A site that mixes nonpolar and charged side chains poses a double problem: a binder must cover the greasy surface while leaving each charge with a partner or with water. The bacterial UPF0102 protein Pcar_2217 offers such a site, where a helical tryptophan and a loop's proline and valine lie among arginines and acidic residues. The binder here is a nanobody. All structures and binding effects below are computed predictions, not experimental findings.

Target sequence: MTYQRLSLGRWGEDIAAGYLRRQGMKILDRNIRTPVGELDIVARHKRMLIFVEVKTRRGISHGYPQEAVGAAKQRQILRAAQWYLAERRLDRLQPRFDVIAVRRRGDEAEVEHFPGAFDVDGW

Starting nanobody: QLQLVESGGGLVQAGGSLRLSCTASGSAAVMGWFRQGPGKEREFVAVIRVSRGTTYYVDSVKGRFTISRDNAKNTLYLQMNSLKSEDTAVYYCAANTEANSSDYDYWGKGTRVTVSS

The two are predicted to dock like this:
């Protein structure tokens, strides 16, 4: 129990990272803090660079009933992603923005993946 | 401890240009500009990573505004061209001593920019 008290969010992110690896993706970075926003997971799949926001819940969820990441959070993710690409000179890769919802049920995890959960105009 | 002093605000006609300056009293890892228009929330405008020169601009100013820095003078600039009435705001200089947060610790008092039609 002591380790589990540290962070529900960290546990959810670990589950999401494992899921992404099983989908054949390479995890490039996690928990990136930038001057313009934060990114949970950055993964690569072929020529795509996938920015993944992880949402973690306990028990019966208020769901992730199609409420996507809100507009303010989407803008923050966009800023952070653009910064990440510029800092690492990865501008030629195709970006995609995903959401992974992780629900904790005891010792089990339920994972739902929403590829391309939101679009970024004028990228 | 880090102090930021902005200057260069004023009244300018639409289509005109203005350059804002911000002098820092010490070292910063990241410096940037924010603005707050009448009745609006403070919004991000542009940021520069001092050591690498990495920049980011909000879409509404891309191609019109340029953030730059004179390391010898420890001074941040915002060159604003093709100004529009919607650029009217108080412009704030902001800084962090580390490039690991989007919550800025140090702020100037702001300089007012008014764009008349």
């Amino acid at each position: 129990m002591t380790y589990q008290r540290l962070s529900l969010g960290r546990w959810g992110e670990d589950i999401a990272a494992g899921y992404l690896r099983r989908q054949g993706m390479k995890i490039l970075d996690r928990n990136i803090r930038t001057p313009v926003g934060e990114l949970d997971i950055v993964a690569r799949h072929k020529r795509m660079l996938i920015f993944v926001e992880v949402k973690t819940r306990r028990g019966i969820s208020h769901g992730y009933p199609q409420e996507a990441v809100g507009a303010a959070k989407q803008r923050q993710i966009l800023r952070a992603a653009q910064w990440y690409l510029a800092e690492r000179r990865l501008d030629r890769l195709q970006p995609r923005f995903d959401v992974i919802a992780v629900r904790r049920r005891g010792d089990e995890a339920e994972v739902e993946h929403f590829p391309g959960a939101f679009d970024v105009d004028g990228w | 401890q880090l102090q930021l002093v902005e200057s260069g605000g004023g009244l300018v006609q639409a289509g005109g240009s203005l350059r804002l300056s911000c002098t820092a009293s010490g070292s910063a890892a990241v410096m940037g500009w924010f603005r707050q228009g009448p009745g609006k929330e403070r919004e991000f405008v542009a940021v520069i990573r001092v050591s690498r020169g990495t920049t980011y601009y909000v879409d509404s100013v891309k191609g019109r505004f340029t953030i730059s820095r004179d390391n010898a003078k420890n001074t941040l600039y915002l060159q604003m061209n093709s100004l529009k009435s919607e650029d009217t705001a108080v412009y704030y200089c902001a800084a962090n001593t580390e490039a690991n947060s989007s919550d800025y610790d140090y702020w100037g008092k702001g300089t007012r920019v008014t764009v008349s039609s």

Numbering runs sequentially along each chain and follows no antibody scheme. Each variant is made from the working design, the best so far, and compared with it.

## Variant 1

The binder takes V to T at position 47, R to T at position 49 and S to R at position 101. Its V47 and R49 rest on target W83, R49 forms a salt bridge with target E87, and S101 grazes target T34 and P35.

Predicted binding deteriorates versus the starting design, and no reliable pose emerges. Threonine cannot replace the salt bridge, which may contribute.

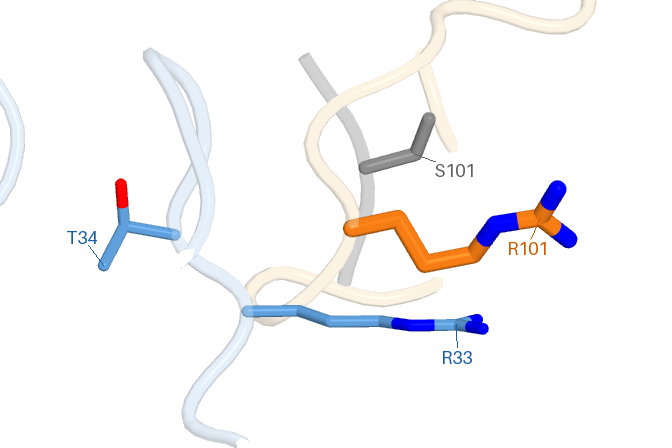
S to R at binder position 101, with the old side chain gray, the new one orange and target R33 and T34 blue. Dashes in these pictures mark polar contacts in a single prediction; the discussion ignores those that don't recur across predictions.

## Variant 2

This variant combines V to T at position 47, Y to F at position 56 and Y to E at position 104. Binder V47 contacts target W83. Binder Y56 lies against target V36, R79, Q82 and W83 and hydrogen-bonds to Q82, while binder Y104 hydrogen-bonds to the target backbone at P35.

Under these mutations, modelled affinity moves downward. The pose is uncertain, but removing two tyrosine hydroxyls plausibly costs hydrogen bonds.

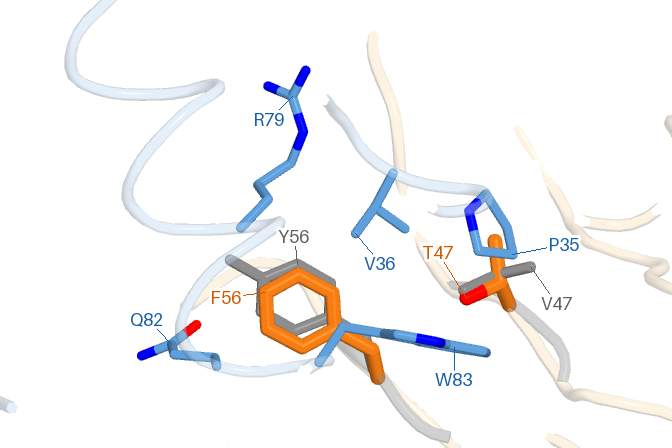
Y to F at position 56 and V to T at position 47, overlaid on the earlier pose near target V36, Q82 and W83.

## Variant 3

The mutations are I to V at position 48, R to K at position 49 and T to A at position 54. Binder I48 only brushes target W83, whereas R49 and T54 lean on it and make polar contacts with target E87.

In silico, affinity declines relative to the working design, with no dependable pose. Lysine keeps the charge, but arginine's flat guanidinium or threonine's hydroxyl may be missed.

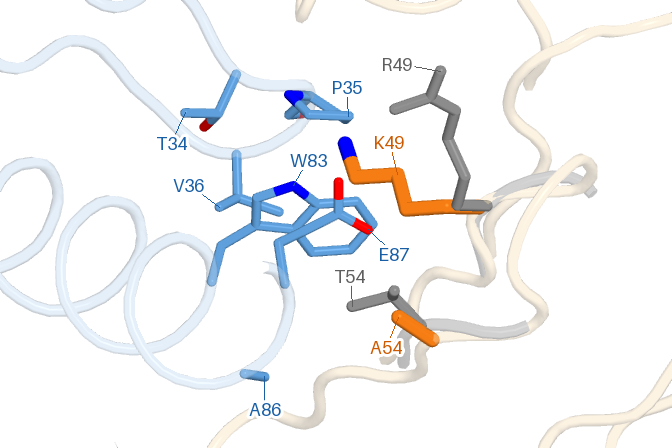
R to K at position 49 and T to A at position 54, overlaid on the earlier pose near target W83 and E87.

## Variant 4

T to E at position 54 accompanies S to Y at position 102. Binder T54 hydrogen-bonds to target E87. Binder S102 sits against target V36 and shares a backbone-to-backbone hydrogen bond with target T34.

Computed binding deteriorates, and the complex is poorly defined. Glutamate may repel target E87, and tyrosine may crowd the paired backbones.

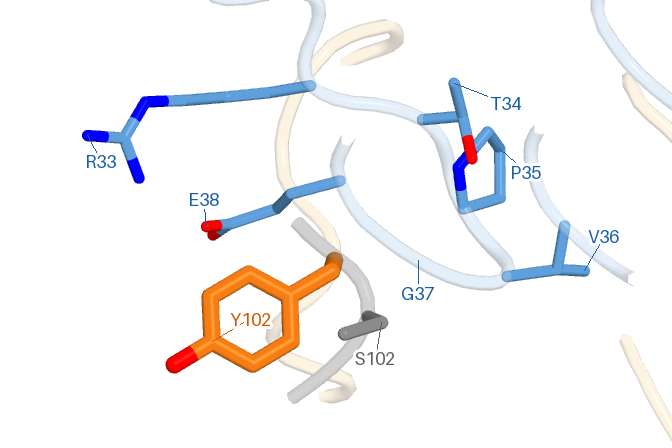
S to Y at position 102, overlaid on the earlier pose near target T34, P35 and V36.

## Variant 5

Two neighbours change: S to A at position 101 and S to D at position 102. The first serine skims target T34 and P35, and the second pairs with the target backbone.

Under this pair, predicted affinity moves downward. No trustworthy pose results, though placing a carboxylate against nonpolar target V36 could carry a desolvation cost.

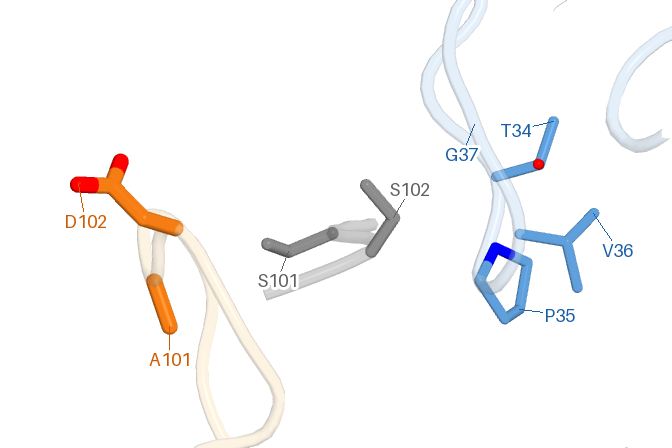
S to D at position 102 and S to A at position 101, overlaid on the earlier pose near target T34 and V36.

## Variant 6

The same binder loop receives N to E at position 100, S to Y at position 101 and S to V at position 102. Its N100 lightly touches target R33, and the serines lie along target T34 to V36.

In silico, affinity declines, and the binder's placement is uncertain. The bulkier side chains may fit poorly where the chains approach closely.

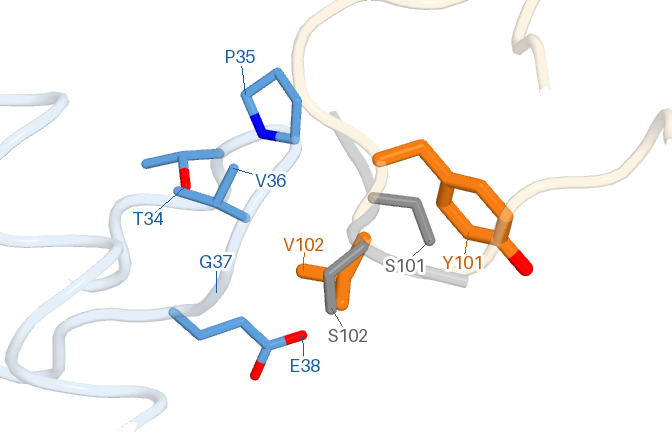
S to V at position 102 and S to Y at position 101, overlaid on the earlier pose near target T34, P35 and V36.

## Variant 7

Here V to L at position 47 joins N to G at position 100. The valine rests on target W83, and the asparagine grazes target R33.

Predicted binding deteriorates, without a reliable pose. Leucine may be the wrong shape beside the tryptophan, or glycine may loosen the binder loop; the two effects cannot be separated.

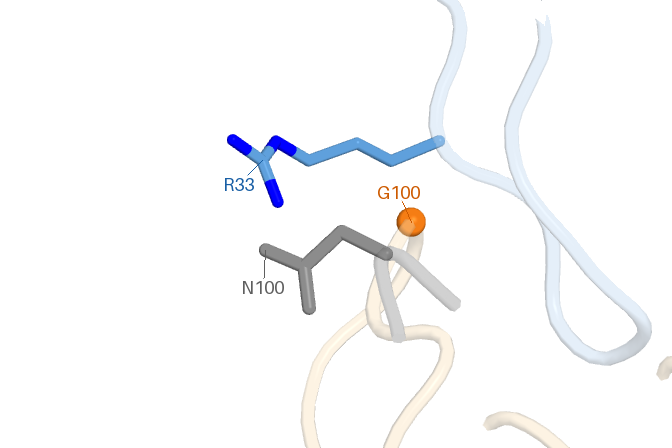
N to G at position 100, overlaid on the earlier pose near target R33.

## Variant 8

This variant carries V to I at position 47, S to M at position 101 and S to G at position 102. The valine meets target W83, while the serines follow target T34 to V36.

Under these mutations, computed affinity moves downward, and no clear pose emerges. Glycine can still form backbone hydrogen bonds, but its flexibility may make that pairing costlier.

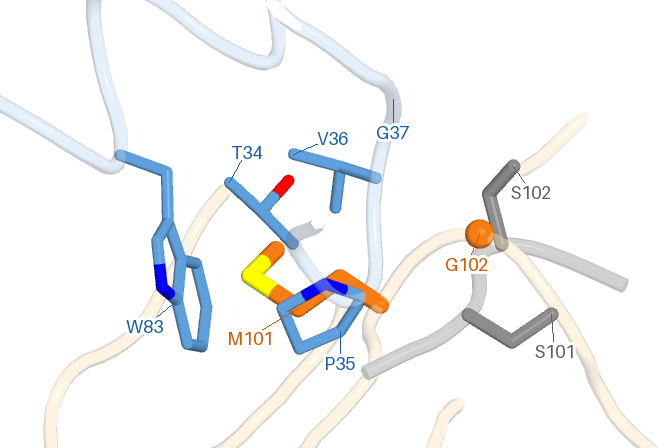
S to G at position 102 and S to M at position 101, overlaid on the earlier pose near target T34, V36 and W83.

## Variant 9

Y to D at position 56 comes with S to N at position 102. The tyrosine spans target V36 and the target helix, and the serine contacts target T34 and V36.

In silico, affinity declines, with the pose unresolved. A short, charged aspartate probably cannot cover the surface that an aromatic ring does. The starting sequence remains the working design.

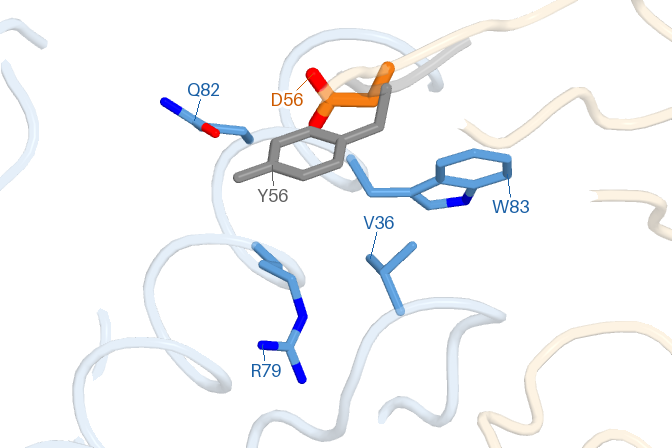
Y to D at position 56, overlaid on the earlier pose near target V36, R79, Q82 and W83.

## Variant 10

The mutations are A to P at position 99, N to Y at position 100 and D to K at position 105. Binder A99 brushes target R33, T34 and P35, binder N100 brushes R33, and binder D105 has no persistent target contact.

Predicted binding improves greatly, and this becomes the working design. Binder P99 and Y100 make only glancing contacts, and K105 no steady one. Elsewhere, binder F44 gains packing against target R79, and binder Y104 against target P35. The benefit may be indirect, through loop shape or charge, but this variant alone cannot assign it to one mutation.

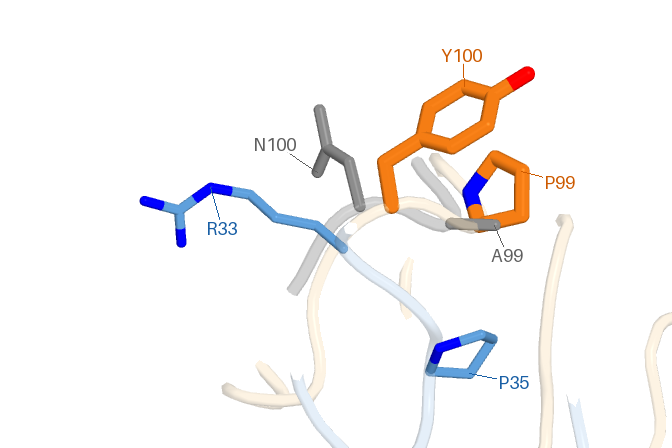
A to P at position 99 and N to Y at position 100, with target R33 and P35.

## Variant 11

The binder takes T to G at position 54, T to L at position 55 and S to F at position 101. Its T54 lies against target W83, A86 and E87, hydrogen-bonding to the last. Its T55 skims target W83, and its S101 skims target T34 and P35.

Under these mutations, modelled affinity moves sharply downward, leaving no dependable pose. Lost threonine contacts at position 54 or crowding by phenylalanine could be responsible.

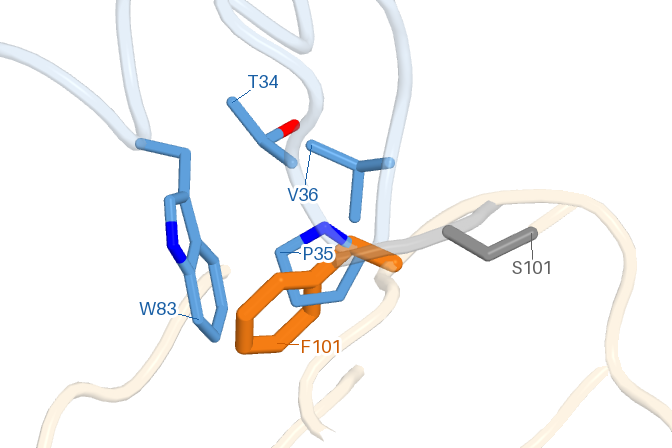
S to F at position 101, overlaid on the earlier pose near target T34, P35 and W83.

## Variant 12

Consecutive residues change: T to R at position 54, T to M at position 55 and Y to Q at position 56. All three touch target W83, the middle one faintly. Binder T54 also bonds to target E87, and binder Y56 reaches target V36, R79 and Q82.

In silico, affinity declines steeply, and the pose is uncertain. Arginine could in principle pair with target E87, but any such benefit seems outweighed, perhaps by the lost aromatic packing.

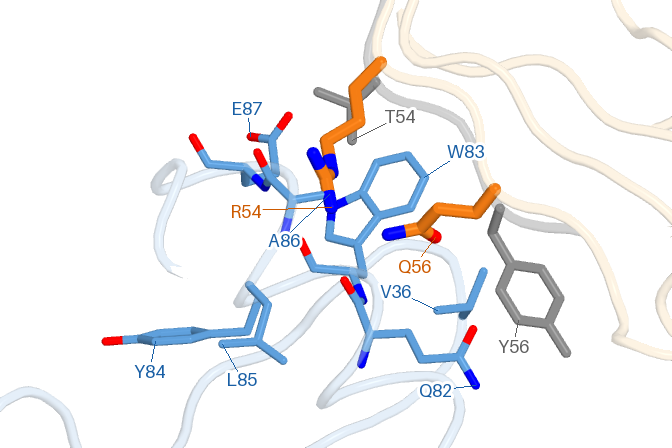
Y to Q at position 56 and T to R at position 54, overlaid on the earlier pose near target Q82, W83 and E87.

## Variant 13

This variant combines R to Y at position 49, Y to D at position 56 and S to V at position 101. The arginine pairs with target E87 and, like the original tyrosine, rests on target W83. The serine grazes target T34 and P35.

Computed binding deteriorates severely, with no reliable pose. Giving up both a salt bridge and the ring at position 56 is a likely cause.

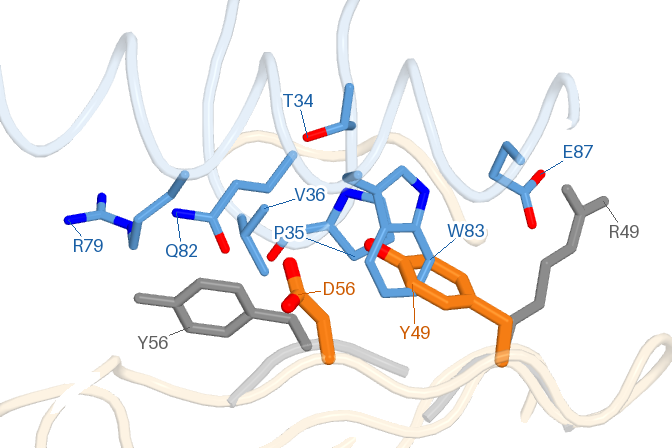
Y to D at position 56 and R to Y at position 49, overlaid on the earlier pose near target V36, W83 and E87.

## Variant 14

P to A at position 99 and Y to N at position 100 restore two starting residues. Both outgoing side chains lightly touch target R33 and T34, and the proline also target P35.

Under this pair, predicted affinity hardly moves, and the working design is kept. The restored residues remain marginal contacts, while binder R49 adds packing against target E87. This variant differs from the start only by D to K at position 105, so that mutation appears sufficient for the earlier gain. Direct contacts do not explain why.

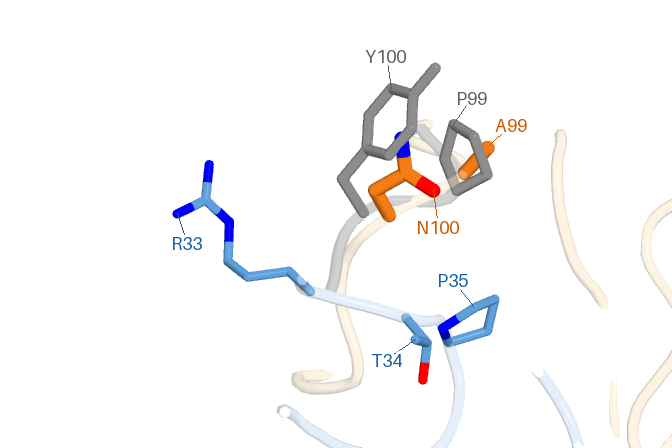
Y to N at position 100 and P to A at position 99, with target R33, T34 and P35.

## Variant 15

R to S at position 49 joins P to A at position 99 and Y to N at position 100. The arginine lies on target W83 and bridges to target E87; the other two skim the target around R33.

In silico, affinity declines sharply. Binder S49 still contacts target W83 and hydrogen-bonds to E87, but the salt bridge is gone. Binder R52 also loses its salt bridge to that glutamate and sits near the like charge of target R89. Packing of binder F44 on target R79 and binder V47 on target V36 disappears too.

Only position 49 distinguishes this from variant 14, so the loss traces to that mutation. A short, neutral hydrogen-bond donor apparently cannot replace arginine's charge and reach.

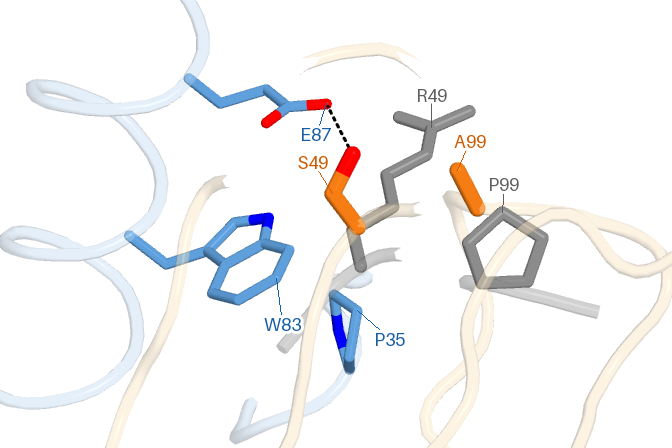
R to S at position 49 and P to A at position 99, with target P35, W83 and E87.

## Variant 16

I to V at position 48 accompanies S to W at position 102. The isoleucine brushes target W83, while the serine pairs with the backbone of target T34 and contacts target V36.

Predicted binding deteriorates greatly, and the binder has no clear placement. The large indole may force the backbones apart, although the valine's effect is not isolated.

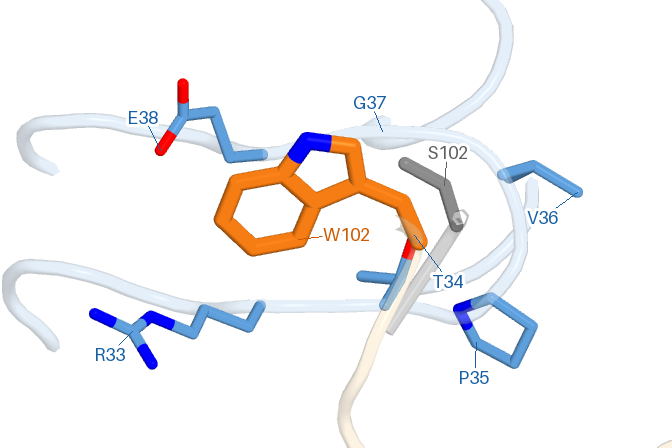
S to W at position 102, with target R33 through E38.

## Variant 17

The mutations are Y to N at position 100, S to A at position 101 and D to E at position 103. The tyrosine and serine graze the target around T34, and the aspartate makes no lasting contact.

Under these mutations, modelled affinity moves far downward. Binder N100 now packs against target R33, but binder S102 loses its backbone hydrogen bond to target T34. Since variant 14 tolerates the asparagine, the mutations at positions 101 and 103 are likelier causes. Even conservative changes may shift a neighbour's backbone.

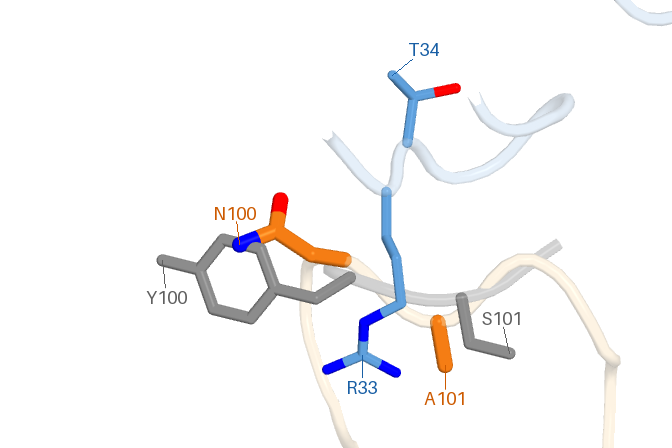
Y to N at position 100 and S to A at position 101, with target R33 and T34.

## Variant 18

T to L at position 55 comes with Y to N at position 100. The threonine skims target W83, and the tyrosine skims target R33 and T34.

In silico, affinity improves over the working design, and both mutations are kept. Binder L55 still only brushes target W83, while binder N100 lightly touches target R33, T34, P35 and E87. Binder R49 gains packing against E87, although binder R52 loses its salt bridge there and lies near target R89. These mixed changes do not clearly explain the gain, and neither mutation is tested alone.

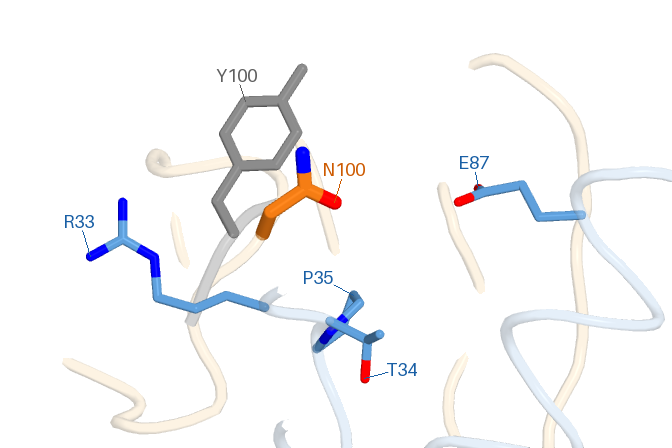
Y to N at position 100, with target R33, T34, P35 and E87.

## What the target asks of a binder

Variant 18 is the best design overall, with a confidently modelled interface and far better predicted binding than the start. It carries T to L at position 55, A to P at position 99 and D to K at position 105.

Final nanobody: QLQLVESGGGLVQAGGSLRLSCTASGSAAVMGWFRQGPGKEREFVAVIRVSRGTLYYVDSVKGRFTISRDNAKNTLYLQMNSLKSEDTAVYYCAANTEPNSSDYKYWGKGTRVTVSS

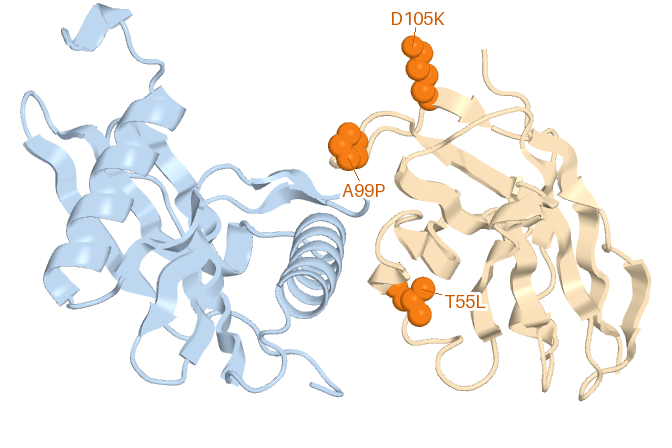
The final complex, with the target pale blue, the binder pale orange and side chains that differ from the start as orange spheres.

Along the target helix, the predictions favor surrounding W83 with the binder's compact V47, long R49, small polar T54 and aromatic Y56. The arginine and threonine also give target E87 a salt bridge and a hydrogen bond. Along target T34 to V36, they favor a small serine at binder position 102, paired backbone to backbone, and a tyrosine at position 104 that packs on and hydrogen-bonds to target P35. Binder V30 and F44 add nonpolar cover. The gains come from outside this core, with lysine preferred to aspartate at position 105, and leucine at 55 favored together with asparagine at 100.

The predictions disfavor replacing binder R49, most clearly with serine. They also argue against altering binder positions 47, 54, 56 and 102 or the residues flanking 102, although that evidence comes from combined mutations. The favored binder keeps the target's tryptophan covered, its glutamate paired and the backbone hydrogen bond intact.